Researcher: A tryptophan, among leucines, phenylalanines and charged side chains, marks the site on our target, the bacterial replication protein RepB. The candidate partner is a three-helix minibinder.

Target: MPTTDPEKKKAKQARADAKRAGRTRNFATIVYPESAPADWMERLDQYHIAALVSPLHDKDKNPSGEPKKPHYHVMLMFESPADYESKVAPIFAEIGGVGRETVGTARGYARYLCHLDNPEKAQYSPSEVRCMGGADFHAITNLPTDDLKMLGEVFTFIQEQGIYSLAELLTVSQIHHPEWFSMIAMSRCYVVDKFIKSLAWEQETGYVRAADRQPAACDQDTGEVLPEK

Starting binder: NEGGEKLMNLEEVEEDYQMSMKEMQSLIELVANPKLKEKFKKFKKNIKRKYKEFKKEAGTKSKKLQESLNQLIRQFLRYLQFVIANL

In silico complex, binder last:
């Protein structure tokens, strides 16, 4: 016999309502690529709503130990509260979303996209998270950005290969490192050019000060180079 | 260009400064450690102070001041490189 306890039904509805009220700007679903429209990511992107798409979860296991069907976790983040049934559910239906996942906080769910707080689960790379509509995964999760690590790779490459021209770096990046090219062209052009010019100046003058080789020889509070002996 | 630093006129220095400061601020915001973030903010403040000196004295001491400005930017980038290597 199905239960007809009205207090239990009312409590369940109140709990669902409280979760929705506290997180009414963030909504999540699961997309199975096996059954979703082939262009579901492009369809989602066309809404211009801040969204995060997880890496493909193709290594997850259910409690029985059997592989779960490969899937994506998708979160939408609205600028103001939105009604699920009238605004969000149609979007999820269009992209092939199945059901609605609870979002506690945007940060907590964003970290869940890669199982950052679940070491017992399969681990997925933050670099494979897709950001749409101006969403910023690294800002939400407080992770060090791939941009800082990538900038470090670029600086190292410039030094090791003796790159003295931004045009040369961009040419190499366009062919061999399209992610570097994108970062430099979109946001780091002046800083990278300054680094190249700084190294060229050091080569031309023929001297690397001990302070430049040993960061402790700089004033750690101001960055001013301490006088040589 | 040969890859060395050339003396820039006032308009070129201003554009280079404004764009460099914008990109440096963006990089500072990516630094999670608050103590390191404050050190980068001090670098940025020193660069801003030197730029104001350059702008005030343009045409009379611009080579020396421009070289000093470039040196502060080099130190910022070297420290950034050190911090990245130890992430």
């Amino acid at each position: 016999m199905p239960t007809t306890d009205p207090e239990k039904k009312k409590a369940k509805q109140a709990r669902a309502d409280a979760k929705r009220a506290g997180r009414t700007r963030n909504f999540a679903t699961i997309v199975y690529p096996e059954s979703a429209p082939a262009d579901w990511m492009e369809r989602l992107d066309q809404y211009h709503i801040a969204a995060l798409v997880s890496p493909l979860h193709d290594k997850d296991k259910n409690p029985s130990g059997e592989p779960k069907k490969p899937h994506y976790h998708v979160m939408l983040m609205f600028e103001s509260p939105a009604d699920y049934e009238s605004k969000v559910a149609p979007i999820f239906a269009e992209i092939g979303g199945v059901g609605r996942e609870t979002v506690g906080t945007a940060r907590g769910y964003a970290r869940y996209l890669c199982h950052l707080d679940n070491p017992e689960k399969a681990q997925y790379s933050p670099s494979e998270v897709r950001c749409m509509g101006g969403a910023d995964f690294h800002a939400i999760t407080n992770l060090p950005t791939d941009d800082l690590k990538m900038l470090g790779e670029v600086f190292t490459f410039i030094q090791e290969q003796g790159i003295y021209s931004l045009a040369e770096l961009l040419t190499v990046s366009q062919i061999h490192h399209p992610e570097w090219f994108s970062m430099i062209a979109m946001s780091r052009c002046y800083v990278v050019d300054k680094f190249i010019k700084s190294l060229a100046w050091e080569q031309e003058t023929g001297y690397v000060r001990a302070a430049d080789r040993q960061p402790a020889a700089c004033d750690q509070d101001t960055g001013e180079v301490l006088p040589e002996k | 260009n040969e890859g060395g630093e050339k003396l820039m006129n006032l308009e070129e220095v201003e554009e280079d400064y404004q764009m460099s400061m914008k990109e440096m601020q963006s990089l500072i915001e990516l630094v999670a450690n608050p103590k390191l973030k404050e050190k980068f903010k001090k670098f940025k403040k020193n660069i801003k102070r030197k730029y104001k000196e350059f702008k005030k004295e343009a045409g009379t001491k611009s080579k020396k001041l421009q070289e000093s400005l470039n040196q502060l930017i080099r130190q910022f980038l070297r420290y950034l490189q050190f911090v990245i290597a130890n992430l």

Modeller: Every structure here is computed, as is every verdict on whether binding rises, falls or holds. The template is the best design so far. Residues I cite above 100 are the target's, and the rest are the binder's.

Researcher: The first step changes glutamate 5 to aspartate and leucine 77 to glutamate. Glu5, in a loop, rests on Trp201, and Leu77, in helix 3, on Lys194 and Phe195. How do you rate the pair?

Modeller: Very harmful, by prediction, so both are dropped. No reliable pose emerges. A charge against the Phe195 ring is a plausible cause, though Asp5 may contribute.

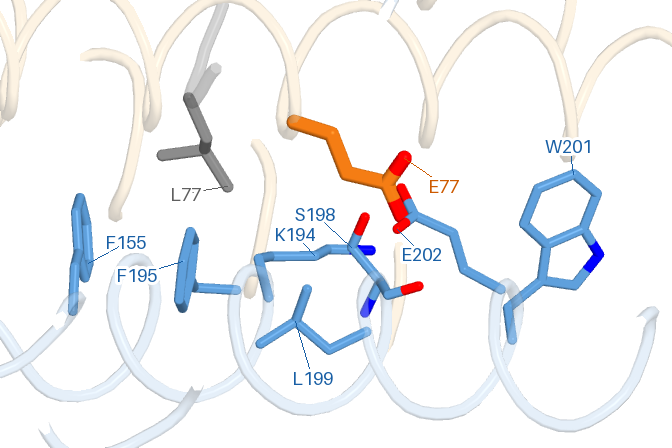
Leucine 77 to glutamate, overlaid on the template near Lys194 and Phe195, with the old side chain gray, the new orange and target residues blue. Each close-up shows one of several predicted models, with close polar atoms joined by dashes; the text counts only contacts that most of the models share.

Researcher: Next are serine 20 to leucine, alanine 32 to glutamate and lysine 39 to glutamine. Ser20 grazes Tyr190, Val191 and Lys194, Ala32 has no lasting contact, and Lys39 brushes Gln220 and Asp221. Is this predicted to bind better?

Modeller: Yes, and it becomes the template. Leu20 grazes the same residues, Glu32 brushes Pro144, and Gln39 has no lasting contact. The binder shifts, bringing Leu80 onto Phe155 and Leu87 onto Leu148 and Lys149. That packing may explain the gain, but no single change can be credited.

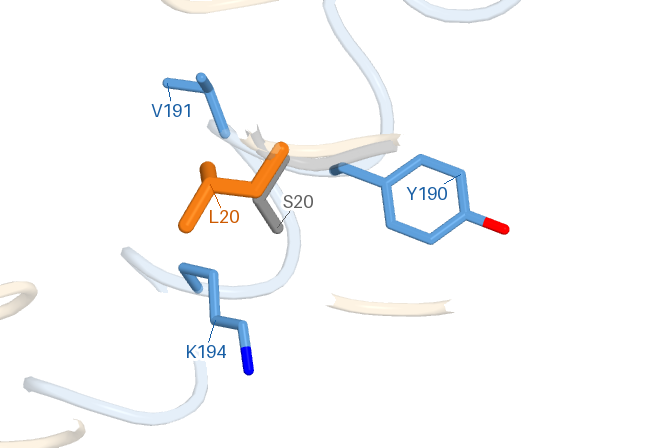
Serine 20 to leucine, beside Tyr190, Val191 and Lys194.

Researcher: Leu30, in helix 1, lies against Pro144 and Asp147. Does leucine 30 to asparagine cost us anything?

Modeller: Yes, the predicted loss is large, with no dependable pose. A small polar amide probably cannot replace leucine's nonpolar packing. Leu30 stays.

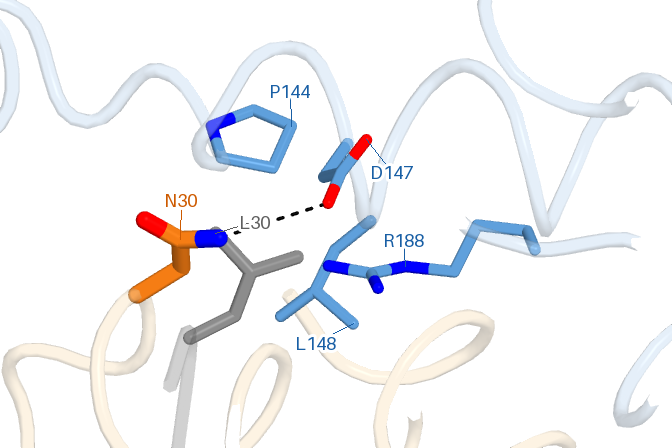
Leucine 30 to asparagine, near Pro144, Asp147 and Leu148.

Researcher: Glu23, in helix 1, contacts Ser187, Arg188 and Tyr190 and hydrogen-bonds to the backbone of Cys189, Tyr190 and Val191. Arg49, in helix 2, has no stable contact. Is binding lower or higher after glutamate 23 to glycine with arginine 49 to lysine?

Modeller: Much lower, as modelled, and neither is kept. The binder finds no convincing placement. Glycine is the likelier cause, since it removes the side chain's hydrogen bonds and tends to loosen helices.

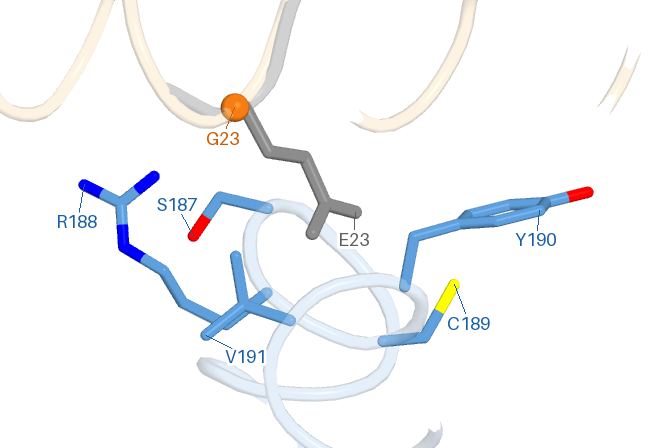
Glutamate 23 to glycine, overlaid on the template beside Ser187 through Val191.

Researcher: Rate glutamate 23 to tyrosine alone, at that same backbone contact.

Modeller: Most likely very harmful to predicted binding, so Glu23 stays. Again there is no trustworthy pose. A rigid ring presumably cannot fit where a slender polar side chain reaches the backbone.

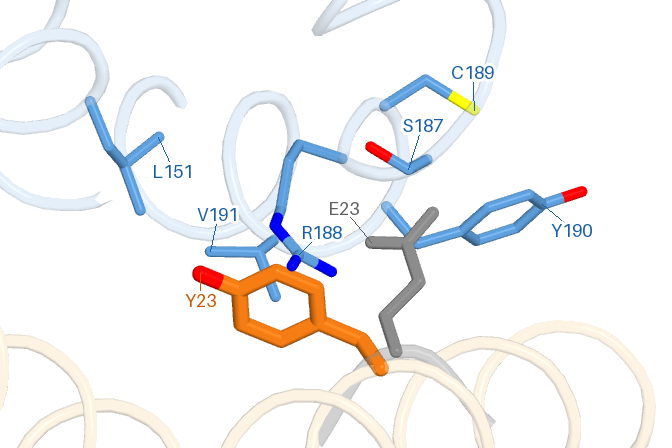
Glutamate 23 to tyrosine, overlaid on the template near Leu151, Arg188 and Tyr190.

Researcher: In helix 3, Gln71 skims Trp201 and Ile73 leans on Lys194. Do glutamine 71 to serine and isoleucine 73 to valine make a better binder?

Modeller: No, a comparable one by prediction, and the template stands. Ser71 loses touch with the target, while Val73 still meets Lys194 in a shifted pose. A smaller branched side chain apparently suffices there.

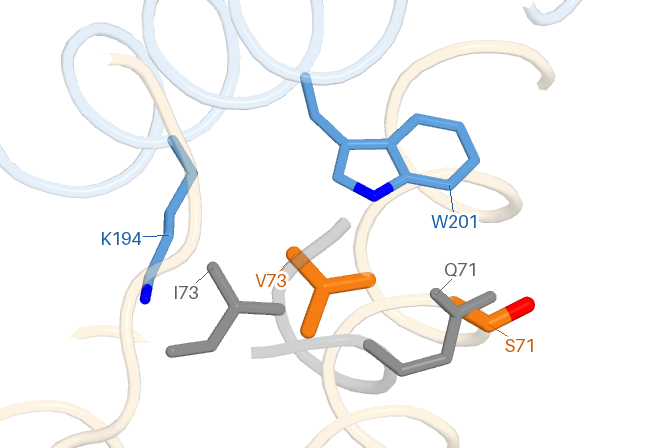
Glutamine 71 to serine and isoleucine 73 to valine, with Lys194 and Trp201.

Researcher: Ile84, late in helix 3, sits on Leu148, Leu151 and Gly152. Is there a cost to isoleucine 84 to valine?

Modeller: None; predicted binding holds, though the change is not adopted. The binder resettles with Val84 on Gly152 and Phe155, and Leu80 reaches Leu151. This hydrophobic patch seems to accept either side chain.

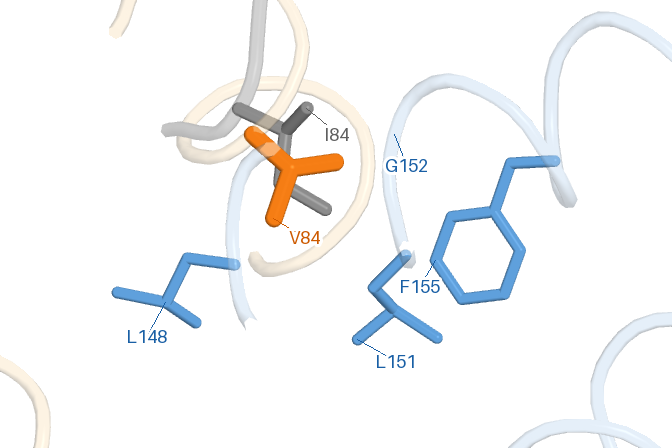
Isoleucine 84 to valine, among Leu148, Leu151, Gly152 and Phe155.

Researcher: Does binding fall or rise with glutamine 71 to alanine, where the glutamine just skims Trp201?

Modeller: Neither; it is predicted to be essentially the same, and we keep the template. Ala71, like serine, makes no lasting contact, suggesting that this position contributes little.

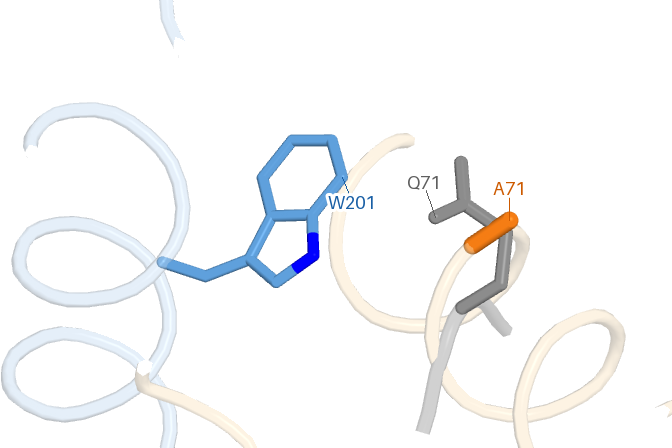
Glutamine 71 to alanine, near Trp201.

Researcher: How do you rate glutamate 23 to glutamine with phenylalanine 82 to tyrosine? Glu23 holds the backbone from Cys189 to Val191, while Phe82, in helix 3, has no regular partner.

Modeller: Beneficial, by prediction, and both enter the template. Gln23 hydrogen-bonds to Arg188 and the Ser187 backbone and lies against Tyr190 and Val191. Tyr82's hydroxyl bonds to Gln220, and the shifted pose brings Asp16 onto Tyr190. Glutamine keeps glutamate's reach and can also donate hydrogen bonds, which may help, but either change could be responsible.

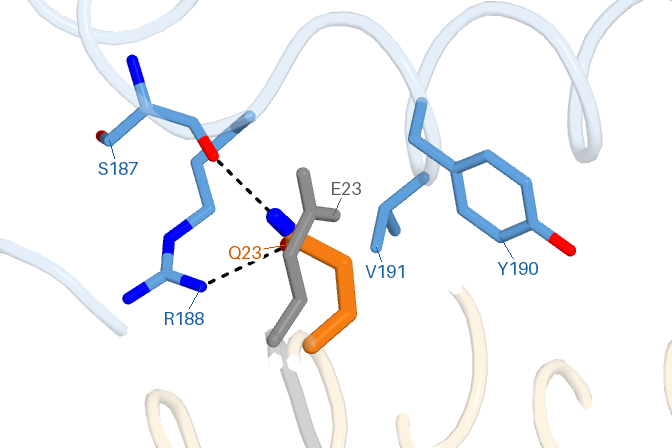
Glutamate 23 to glutamine, with Ser187, Arg188, Tyr190 and Val191.

Researcher: Leu30 now rests on Leu148. Is the leucine 30 to glutamate variant the better binder?

Modeller: No, it is predicted far worse and is discarded. Glu30 still touches Leu148 and forms a salt bridge with Arg188, but the binder moves and Ile73 leaves Lys194. The bridge probably cannot repay placing a charge against a nonpolar surface.

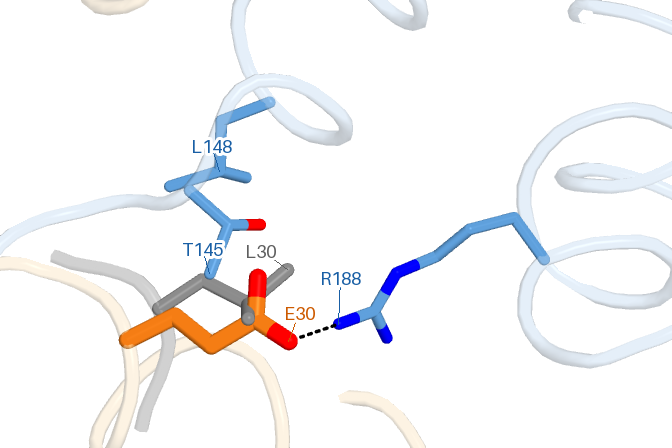
Leucine 30 to glutamate, near Thr145, Leu148 and Arg188.

Researcher: Take phenylalanine 43 to tyrosine, asparagine 46 to serine and arginine 74 to histidine. In helix 2, Phe43 contacts Val225 and Asn46 brushes Glu224; in helix 3, Arg74 lies on Trp201. Do we lose anything?

Modeller: Yes, predicted binding drops, so none is retained. Tyr43 keeps Val225 and Ser46 loses contact. His74 touches Trp201 and Tyr207 and hydrogen-bonds to Ser198 and Glu202. These contacts do not explain the decline.

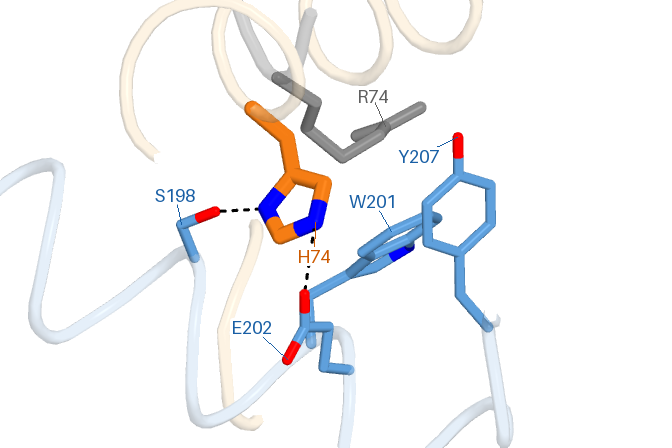
Arginine 74 to histidine, among Ser198, Trp201, Glu202 and Tyr207.

Researcher: Glu53, in helix 2, has no steady partner on the target. Is binding lower or higher after glutamate 53 to lysine?

Modeller: Higher, as computed, and Lys53 joins the template. It has no steady partner either, but Asn46 gains a hydrogen bond and Lys50 a salt bridge to Glu224. Phe76 meets Val191, while Gln81 loses its bond to Gln159. Reversing the charge plausibly suits helix 2 to the target's acidic loop.

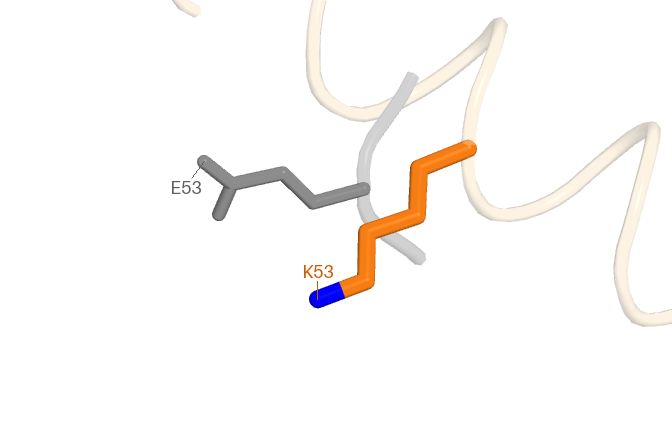
Glutamate 53 to lysine, with no target residue near enough to draw.

Researcher: Rate leucine 30 to tyrosine with arginine 78 to methionine. Leu30 touches Asp147 and Leu148, and Arg78, in helix 3, pairs with Glu228.

Modeller: Strongly harmful in the prediction, so the template is unchanged. Tyr30 keeps both neighbours, while Met78 trades the salt bridge for contact with Glu202, Tyr207 and Arg209. The pose moves and the Asn46 bond to Glu224 breaks. Tyrosine's bulk or the missing charge could be responsible.

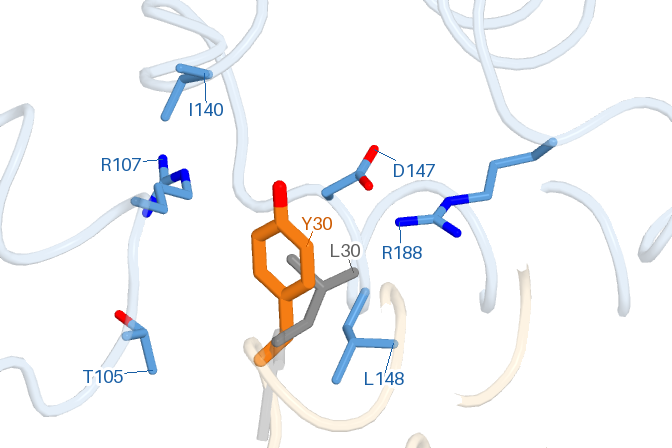
Leucine 30 to tyrosine, near Asp147, Leu148 and Arg188.

Researcher: In helix 1, Leu27 meets Leu148 and Arg188, and Leu30 meets Asp147 and Leu148. Does leucine 27 to proline with leucine 30 to isoleucine bind better?

Modeller: No, it is predicted worse, and both leucines stay. Pro27 retains only Leu148, and Ile30 touches Pro144, Thr145 and Leu148. Gln23 loses its bonds to Ser187 and Arg188. Proline may distort the helix, though isoleucine's share is unknown.

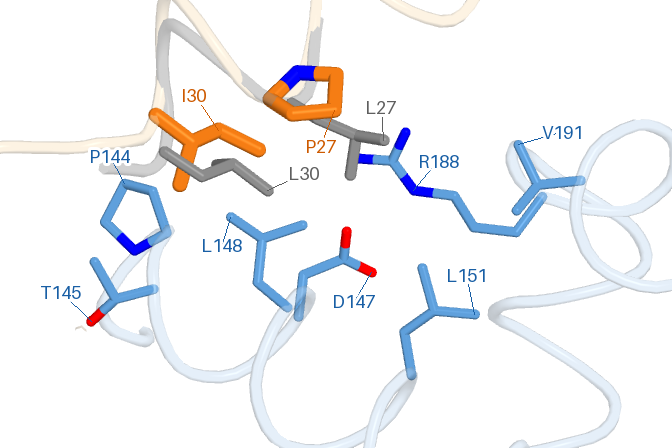
Leucine 27 to proline and leucine 30 to isoleucine, near Pro144, Leu148 and Arg188.

Researcher: Glu2, in the opening loop, rests on Trp201, and Gln81, in helix 3, on Phe155. Do glutamate 2 to glutamine and glutamine 81 to histidine cost us binding?

Modeller: Yes, a great deal by prediction, and neither is kept. Gln2 only grazes Glu204. His81 contacts Phe155 and Phe195 and bonds to Thr156, but the binder shifts, losing contacts with Val191, Thr222 and Glu224. Those losses may outweigh the local gain.

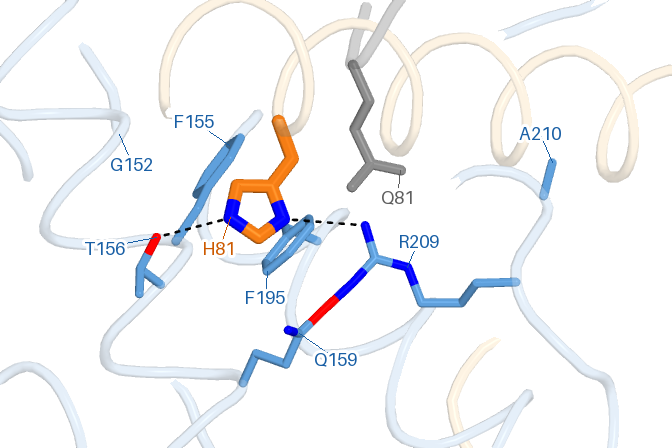
Glutamine 81 to histidine, near Phe155, Thr156 and Phe195.

Researcher: Consider glutamine 23 to arginine, valine 31 to tryptophan and lysine 50 to arginine. Gln23 bonds to Ser187 and Arg188, Val31 brushes Leu148 from a loop, and Lys50 pairs with Glu224. Lower or higher?

Modeller: Far lower, as predicted, and all are dropped. No credible pose forms. A long, positive side chain at 23 may crowd the site and repel Arg188, but the changes cannot be separated.

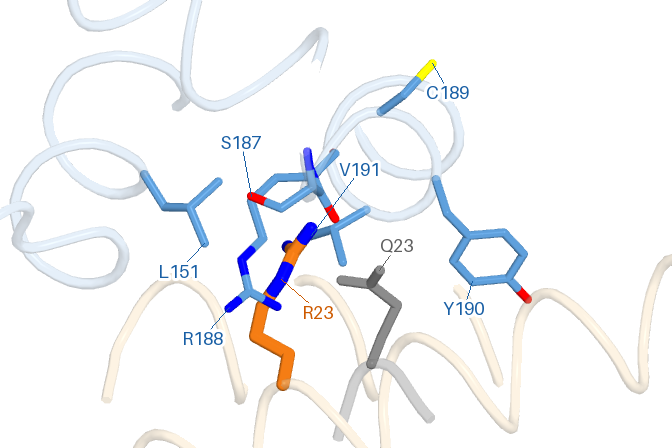
Glutamine 23 to arginine, overlaid on the template beside Ser187 through Val191.

Researcher: Which design comes out best?

Modeller: The one carrying Leu20, Gln23, Glu32, Gln39, Lys53 and Tyr82. It is predicted to bind far better than the start, with a confidently modelled interface.

Final binder: NEGGEKLMNLEEVEEDYQMLMKQMQSLIELVENPKLKEQFKKFKKNIKRKYKKFKKEAGTKSKKLQESLNQLIRQFLRYLQYVIANL

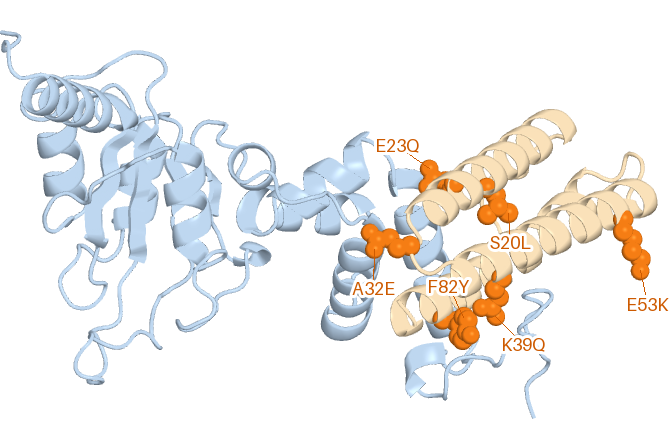
The final complex, with the target pale blue, the binder pale orange and changed side chains as orange spheres.

Researcher: What does this target want from a binder?

Modeller: The predictions favor a slender hydrogen-bonding side chain at 23, glutamine or glutamate, facing Ser187 through Val191, with Asp16, Met19 and Leu20 around Tyr190. They favor leucine at 30 against Leu148, and probably at 27 too. Helix 3 supplies nonpolar packing, with Leu77 on Lys194 and Phe195, Leu80 on Phe155, and isoleucine or valine at 84. Positive charge appears to suit the acidic loop, through Lys50 at Glu224, Arg78 at Glu228 and, indirectly, Lys53. Position 71 is tolerant.

They disfavor tyrosine at 23 and asparagine or glutamate at 30. Glycine or arginine at 23, proline at 27, tyrosine at 30, glutamate at 77 and histidine at 81 are also suspect, though each appears only alongside other changes.